The target is a nucleoside 2-deoxyribosyltransferase from the Rhizobium/Agrobacterium group.

Target sequence: MDINEAAKDNFQDETEQPLIFVGGPIQHAIVGSGMVERAESPIRKIHFMVQTFDFPFVSAHVAEAFGEMTNSFSPDEVTHRDYNWMRQCNLFMAVLPSDEDGRLIRTDGTHIELGWAAALGKPIIILAHSDAHSQLSHLVKGLSTVANCAIVPLERVVERSEILRQAIVDRLGAGGFAKREELIEN

Starting minibinder: MKVYVSEKDGIRVVRTEDGSWKLVEYRSEGKRRYLAVDKNGIARQISEEQADELEEILEAAEREAEREAR

All structures and effects described here come from computational prediction, and none was measured.

## Round 1

With S20H/W21Q/A43W, the modelled interaction got much weaker, and the starting design remained the incumbent. The variant could not be placed reliably on the target. Originally, the binder's loop residue Ser20 only grazed target Asn4, but Trp21, in strand 3, lay against target Ile3 and Ala7 and hydrogen-bonded to Asn4. Ala43, in strand 5, paired backbone to backbone with target Phe57. Losing one large ring or crowding that pairing with another could each be responsible.

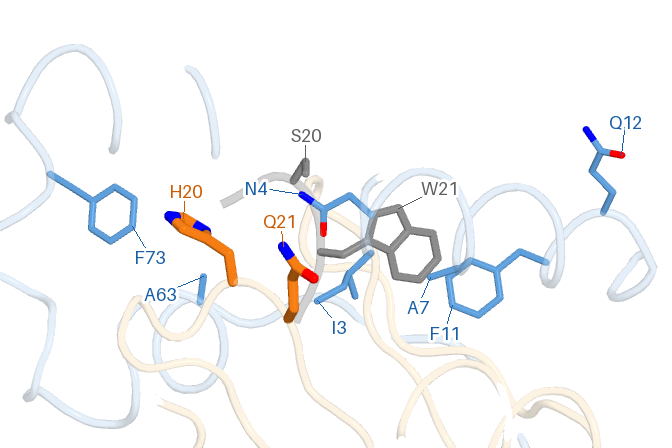
W21Q and S20H near target Ile3, Asn4, Ala7 and Phe11, with old side chains in gray, new ones in orange and target residues in blue. Dashes in these pictures mark polar contacts in a single prediction; the description keeps to bonds found in a majority of the models.

## Round 2

K8R/K31E left predicted binding about where it was, and neither substitution was kept. Binder positions 8, in strand 1, and 31, in strand 4, had no persistent contact with the target before or after, which probably explains why even a charge reversal went unnoticed.

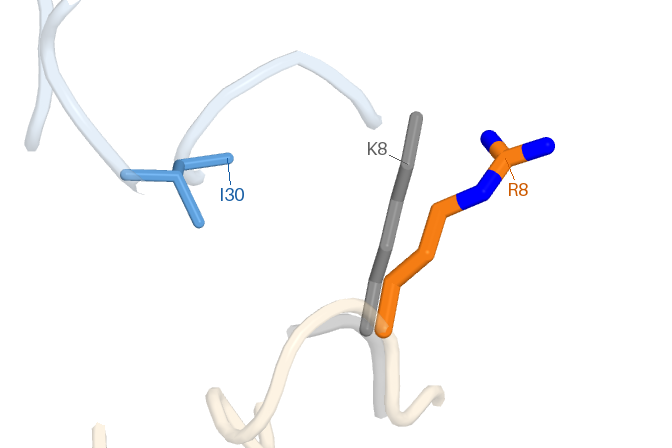
K8R, shown with target Ile30.

## Round 3

K8R alone also made no appreciable difference to the modelled interaction and was dropped. The arginine brushed target Glu68, which the lysine had not, but the opposite charges formed no salt bridge.

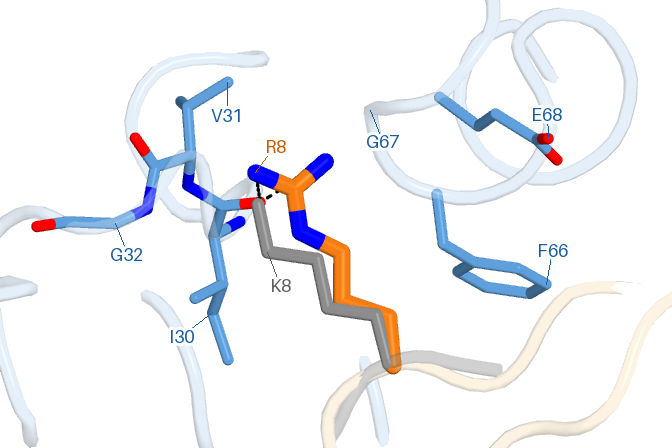
K8R with target Ile30, Phe66 and Glu68 among its surroundings.

## Round 4

The R33F variant was expected to bind about as well as the incumbent and was not adopted. In strand 4, the binder's Arg33 had rested against target Phe48, and the phenylalanine reached both Phe48 and Gln51. Losses elsewhere may have offset this: binder Tyr26 no longer leaned on Gln51, and binder Gln50 lost its hydrogen bond to the backbone of target Asn10.

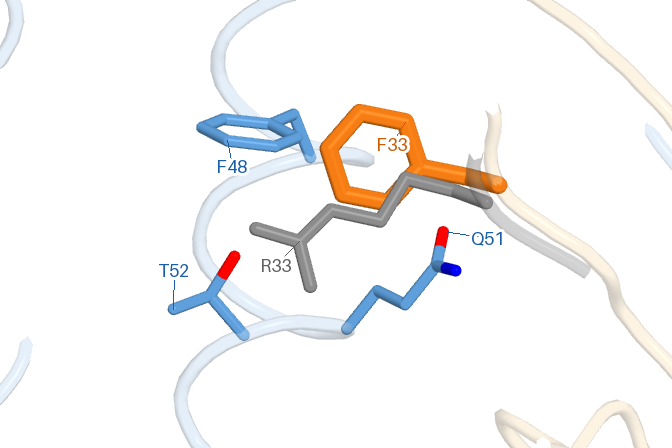
R33F beside target Phe48, Gln51 and Thr52.

## Round 5

K22M/S28E/A36G was expected to be a much stronger binder and became the incumbent. In strand 3, the binder's Lys22 had only skimmed target Val62, Ala63 and Met69, whereas Met22 settled against Val62 and Ala65. A flexible, uncharged side chain plausibly suits this nonpolar patch better than lysine does.

The other substitutions loosened contacts. Glu28, in the same strand, gave up serine's contact with target Phe48 and just reached Thr52, while Gly36, in strand 4, retained little of alanine's contact with target Phe11. Elsewhere, binder Glu64 met target Met1, binder Gln45 lost its hydrogen bond to target Gln51, and binder Gln50 left Phe11. Met22 is an appealing explanation, but it was never introduced alone.

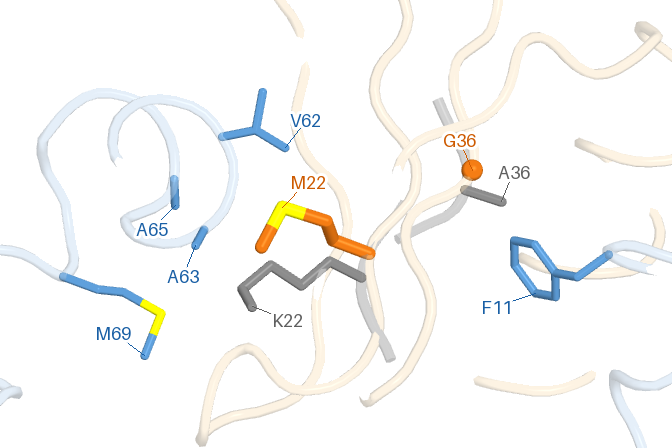
K22M and A36G with target Phe11, Val62, Ala63, Ala65 and Met69.

## Round 6

After D38E/K39E, the modelled interaction was essentially unchanged, so the incumbent stayed. Binder position 38, in strand 4, lay against target Phe11 with either acid. In the following loop, Glu39 hydrogen-bonded to target Asn4, which lysine had simply rested against. Target Arg44 also gained a salt bridge with binder Glu28 and a hydrogen bond with the backbone of binder Arg27. These added polar contacts brought no net benefit, perhaps because water competes for them.

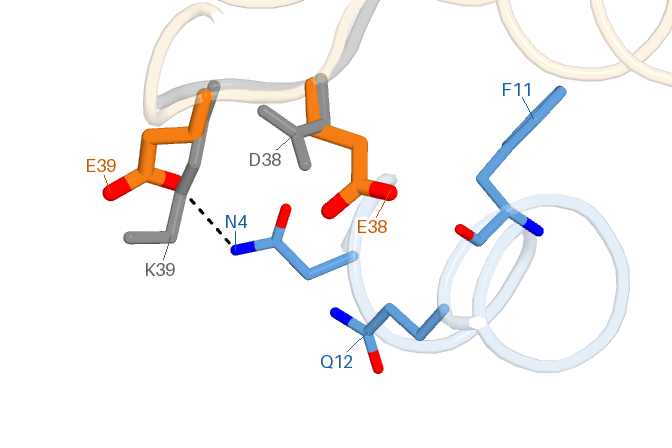
D38E and K39E near target Asn4, Phe11 and Gln12.

## Round 7

R15Q/D18N weakened the modelled interaction and was discarded. The binder's Arg15, in strand 2, had formed a salt bridge with target Glu68 while lying along Met69. Neutral glutamine kept only the Met69 contact, and loop residue 18 lost its faint touch on that same methionine.

Binder Tyr26 gained contacts with target Arg44 and His47, but binder Val24 left target Phe66, and the backbone of binder Tyr34 lost its hydrogen bond to target Gln51. The missing salt bridge is a likely contributor, though it was not isolated.

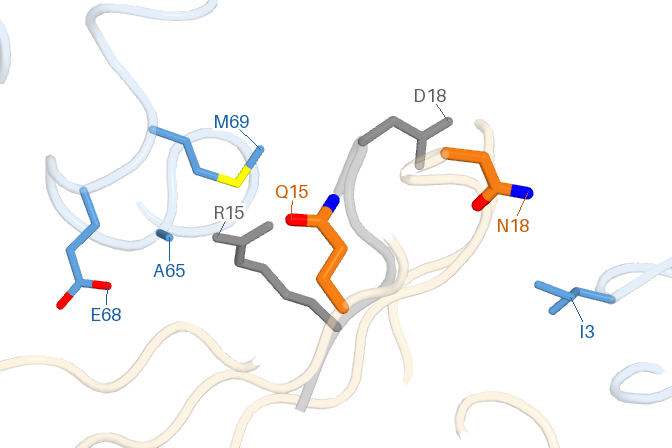
R15Q and D18N with target Ala65, Glu68 and Met69.

## Round 8

Predicted binding held steady with E17D/E53H, and the pair was not carried forward. Binder loop position 17 stayed at the fringe of target Met69. In the binder's helix, His53 sat more fully against target Asn10 than glutamate had, apparently to little effect.

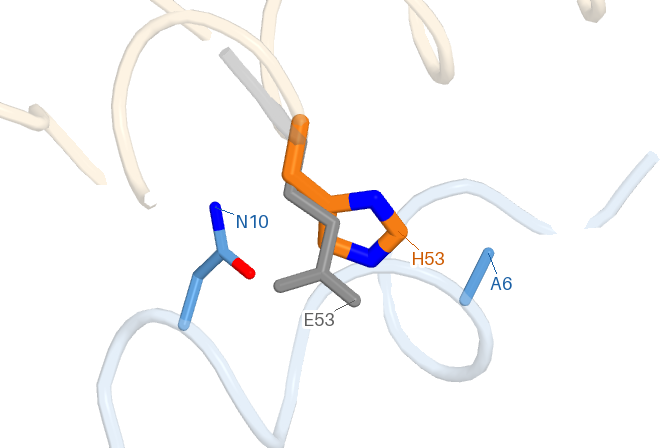
E53H next to target Ala6 and Asn10.

## Round 9

K39W/Q45I/A61V was expected to be a far weaker binder and was rejected. In the incumbent, binder Lys39 touched target Asn4, Gln45 in strand 5 touched target Gln51, and Ala61 in the helix touched target Ile3. The variant gave no trustworthy binding arrangement to compare with these. Tryptophan and the β-branched isoleucine and valine may have been hard to accommodate, but the blame cannot be assigned.

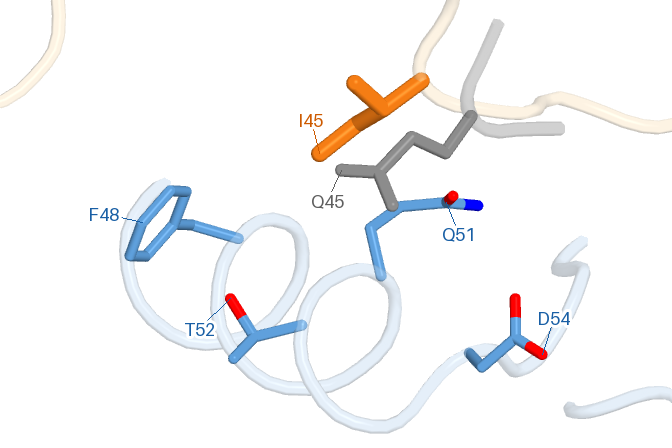
Q45I among target Phe48, Gln51, Thr52 and Asp54.

## Round 10

E53Y neither strengthened nor weakened the modelled interaction noticeably, and the incumbent stood. Like histidine before it, the binder's Tyr53 made fuller contact with target Asn10, and binder Ile46 picked up target Phe11. With neither ring helping, covering this polar asparagine seemed to be worth little.

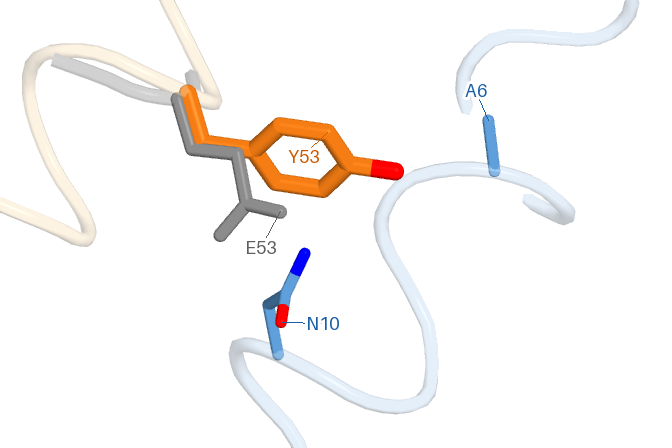
E53Y alongside target Ala6 and Asn10.

## Round 11

M22Y made the modelled interaction much weaker, so Met22 was retained. The binder's tyrosine still touched target Val62 and added hydrogen bonds to the backbone of Val62 and Ala63, but it lost Ala65. Binder Lys39 also left target Asn4, while binder Ser6 and Ile46 gained contact with target Glu68 and Phe11, respectively.

As a lone substitution, this showed that position 22 mattered. A rigid ring with a polar tip probably fits the patch less well than pliable methionine, even with extra hydrogen bonds.

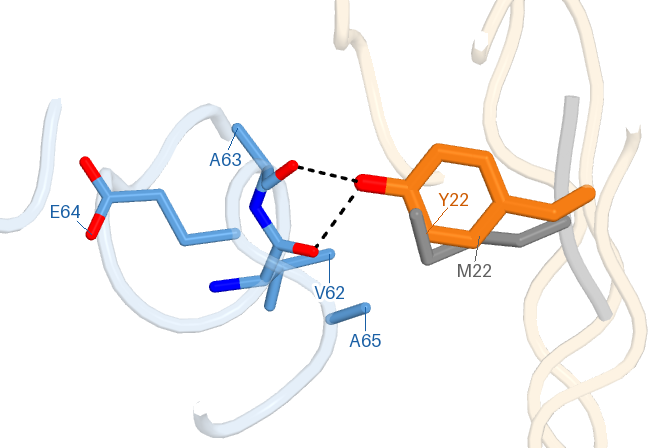
M22Y with target Val62, Ala63, Glu64 and Ala65.

## Round 12

R33Y/K39E was expected to be a stronger binder and took over as the incumbent. The binder's Arg33 had by now been only grazing target Gln51, whereas Tyr33 lay against target Phe48, ring to ring. Glu39 kept the contact with target Asn4 and added both a hydrogen bond to it and a salt bridge to target Lys8, a residue that lysine would tend to repel. Binder Gln45 regained its hydrogen bond to Gln51, and binder Ile46 contacted target Phe11.

Both substitutions made chemical sense, yet R33F in round 4 and K39E with D38E in round 6 had been neutral. The gain therefore belongs to the pair in this background.

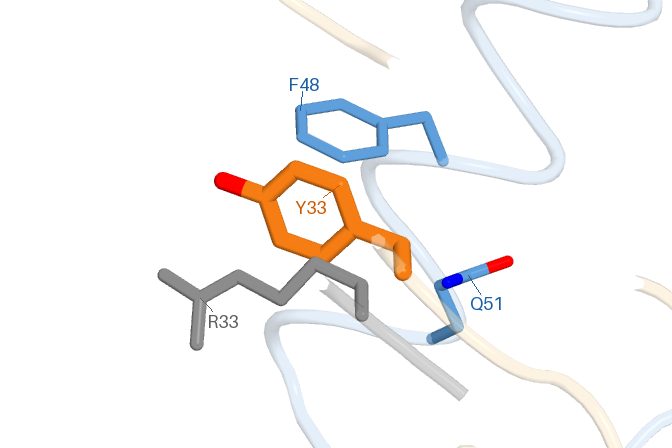
R33Y near target Phe48 and Gln51.

## Round 13

The modelled interaction weakened sharply with R15S/I46N/E64S, and the incumbent was kept. Each substitution removed an interaction. The binder's short Ser15 reached neither target Glu68 nor Met69. Polar Asn46, in the loop before the helix, only skirted target Asn10 and Phe11, where isoleucine had given Phe11 a nonpolar partner. In the helix, Ser64 lost glutamate's contact with target Met1, including a hydrogen bond to its backbone.

Binder Val13 and Ala61 also came away from target Phe66 and Ile3, respectively. The damage was too widespread to trace to one position.

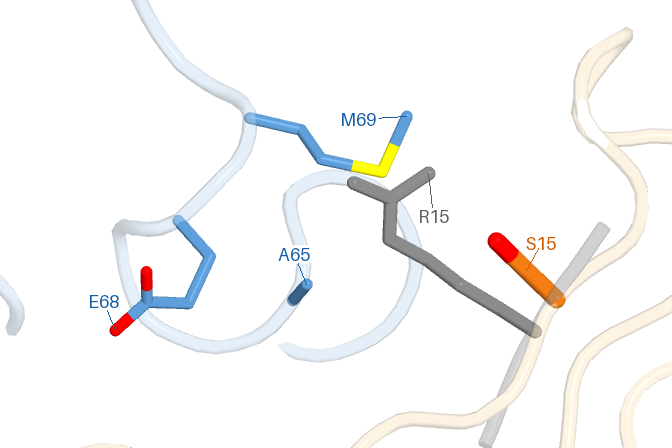
R15S with target Ala65, Glu68 and Met69.

## Round 14

E28Y/E53K/L58W was expected to be a weaker binder and was set aside. The substituted binder positions kept their partners: 28 lay against target Phe48, as it had again in the incumbent, 53 remained marginal at target Asn10, and 58, in the helix, stayed on target Ile3.

Although binder Leu54 gained target Ala7, binder Met22 lost target Ala65, Ala61 lost Ile3, and Glu64 lost its hydrogen bond to target Met1. The bulky Trp58 may have displaced the helix, but that remains an inference.

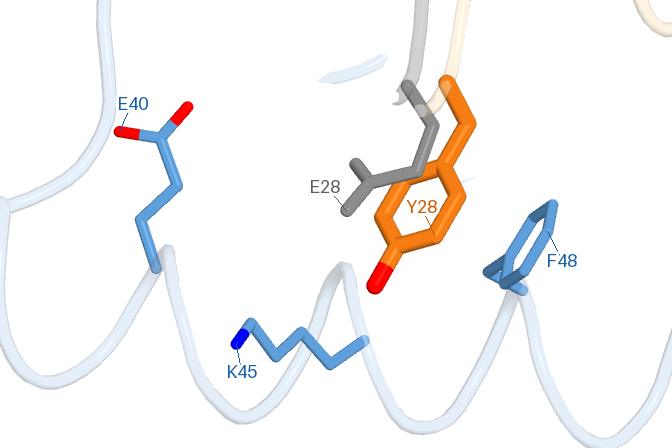
E28Y with target Glu40, Lys45 and Phe48.

## Round 15

Q45S strengthened the modelled interaction and gave a new incumbent. The binder's serine touched and hydrogen-bonded to target Gln51 just as glutamine had, and binder Arg44 lost contact with target Pro56. The contacts do not explain the gain. Possibly a shorter side chain makes the same bond with less crowding and less loss of flexibility.

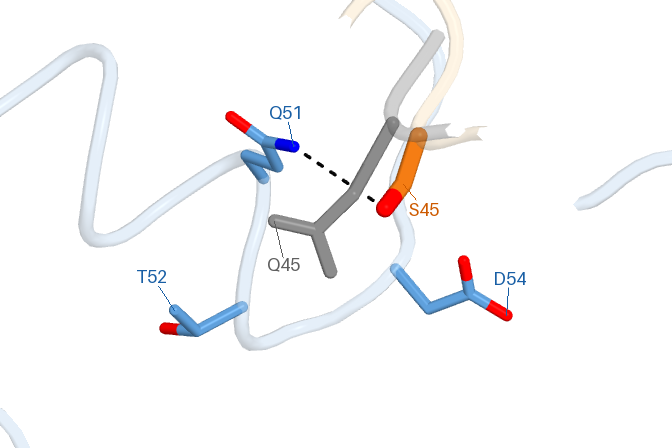
Q45S beside target Gln51, Thr52 and Asp54.

## The final design and what the target favors

The best design carried K22M/S28E/R33Y/A36G/K39E/Q45S. It had a confidently modelled interface and was expected to be a much stronger binder than the starting design.

Final sequence: MKVYVSEKDGIRVVRTEDGSWMLVEYREEGKRYYLGVDENGIARSISEEQADELEEILEAAEREAEREAR

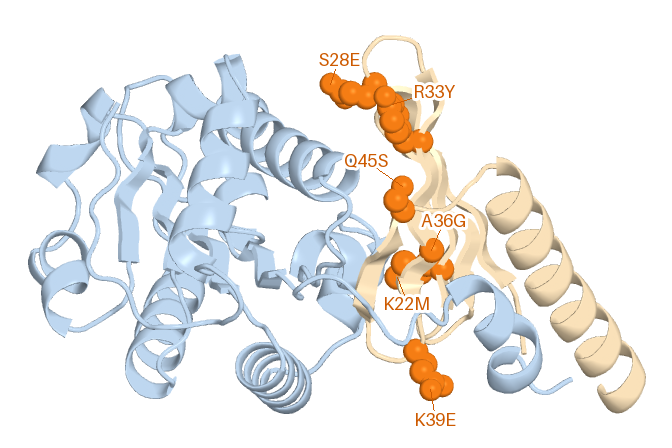
The final complex, with the target in pale blue, the binder in pale orange and side chains that differ from the start as orange spheres.

The predictions favored broad nonpolar coverage. Binder Trp21 and the helix residues Leu54, Ile57, Leu58 and Ala61 covered the target's N-terminal helix, with Ile46 joining them at Phe11. Binder Ile11, Val13 and Val24 met target Phe66, while Leu35, Val37, Ile42 and Ala43 lined the stretch from target Phe57 to Val62, with Ala43 pairing through its backbone. Many of these positions were never varied, so their roles rest on the modelled structure.

The clearest preferences, from single substitutions, were flexible methionine over tyrosine at binder position 22 and small, polar serine over glutamine at 45. Combined substitutions supported an aromatic residue at 33, facing target Phe48, together with an acid at 39, near target Asn4 and Lys8. They also favored keeping binder Glu64 by target Met1 and Arg15 by target Glu68 and Met69, although the final model showed Arg15 without its salt bridge.

Substitutions at binder positions 8, 17, 31 and 53 offered no predicted benefit. The predictions argued against shortening established contact residues at 15, 21 and 64 or adding bulk at 43, 58 and 61, though these were all tested in combinations. Extra hydrogen bonds alone were a poor guide to a stronger modelled interaction.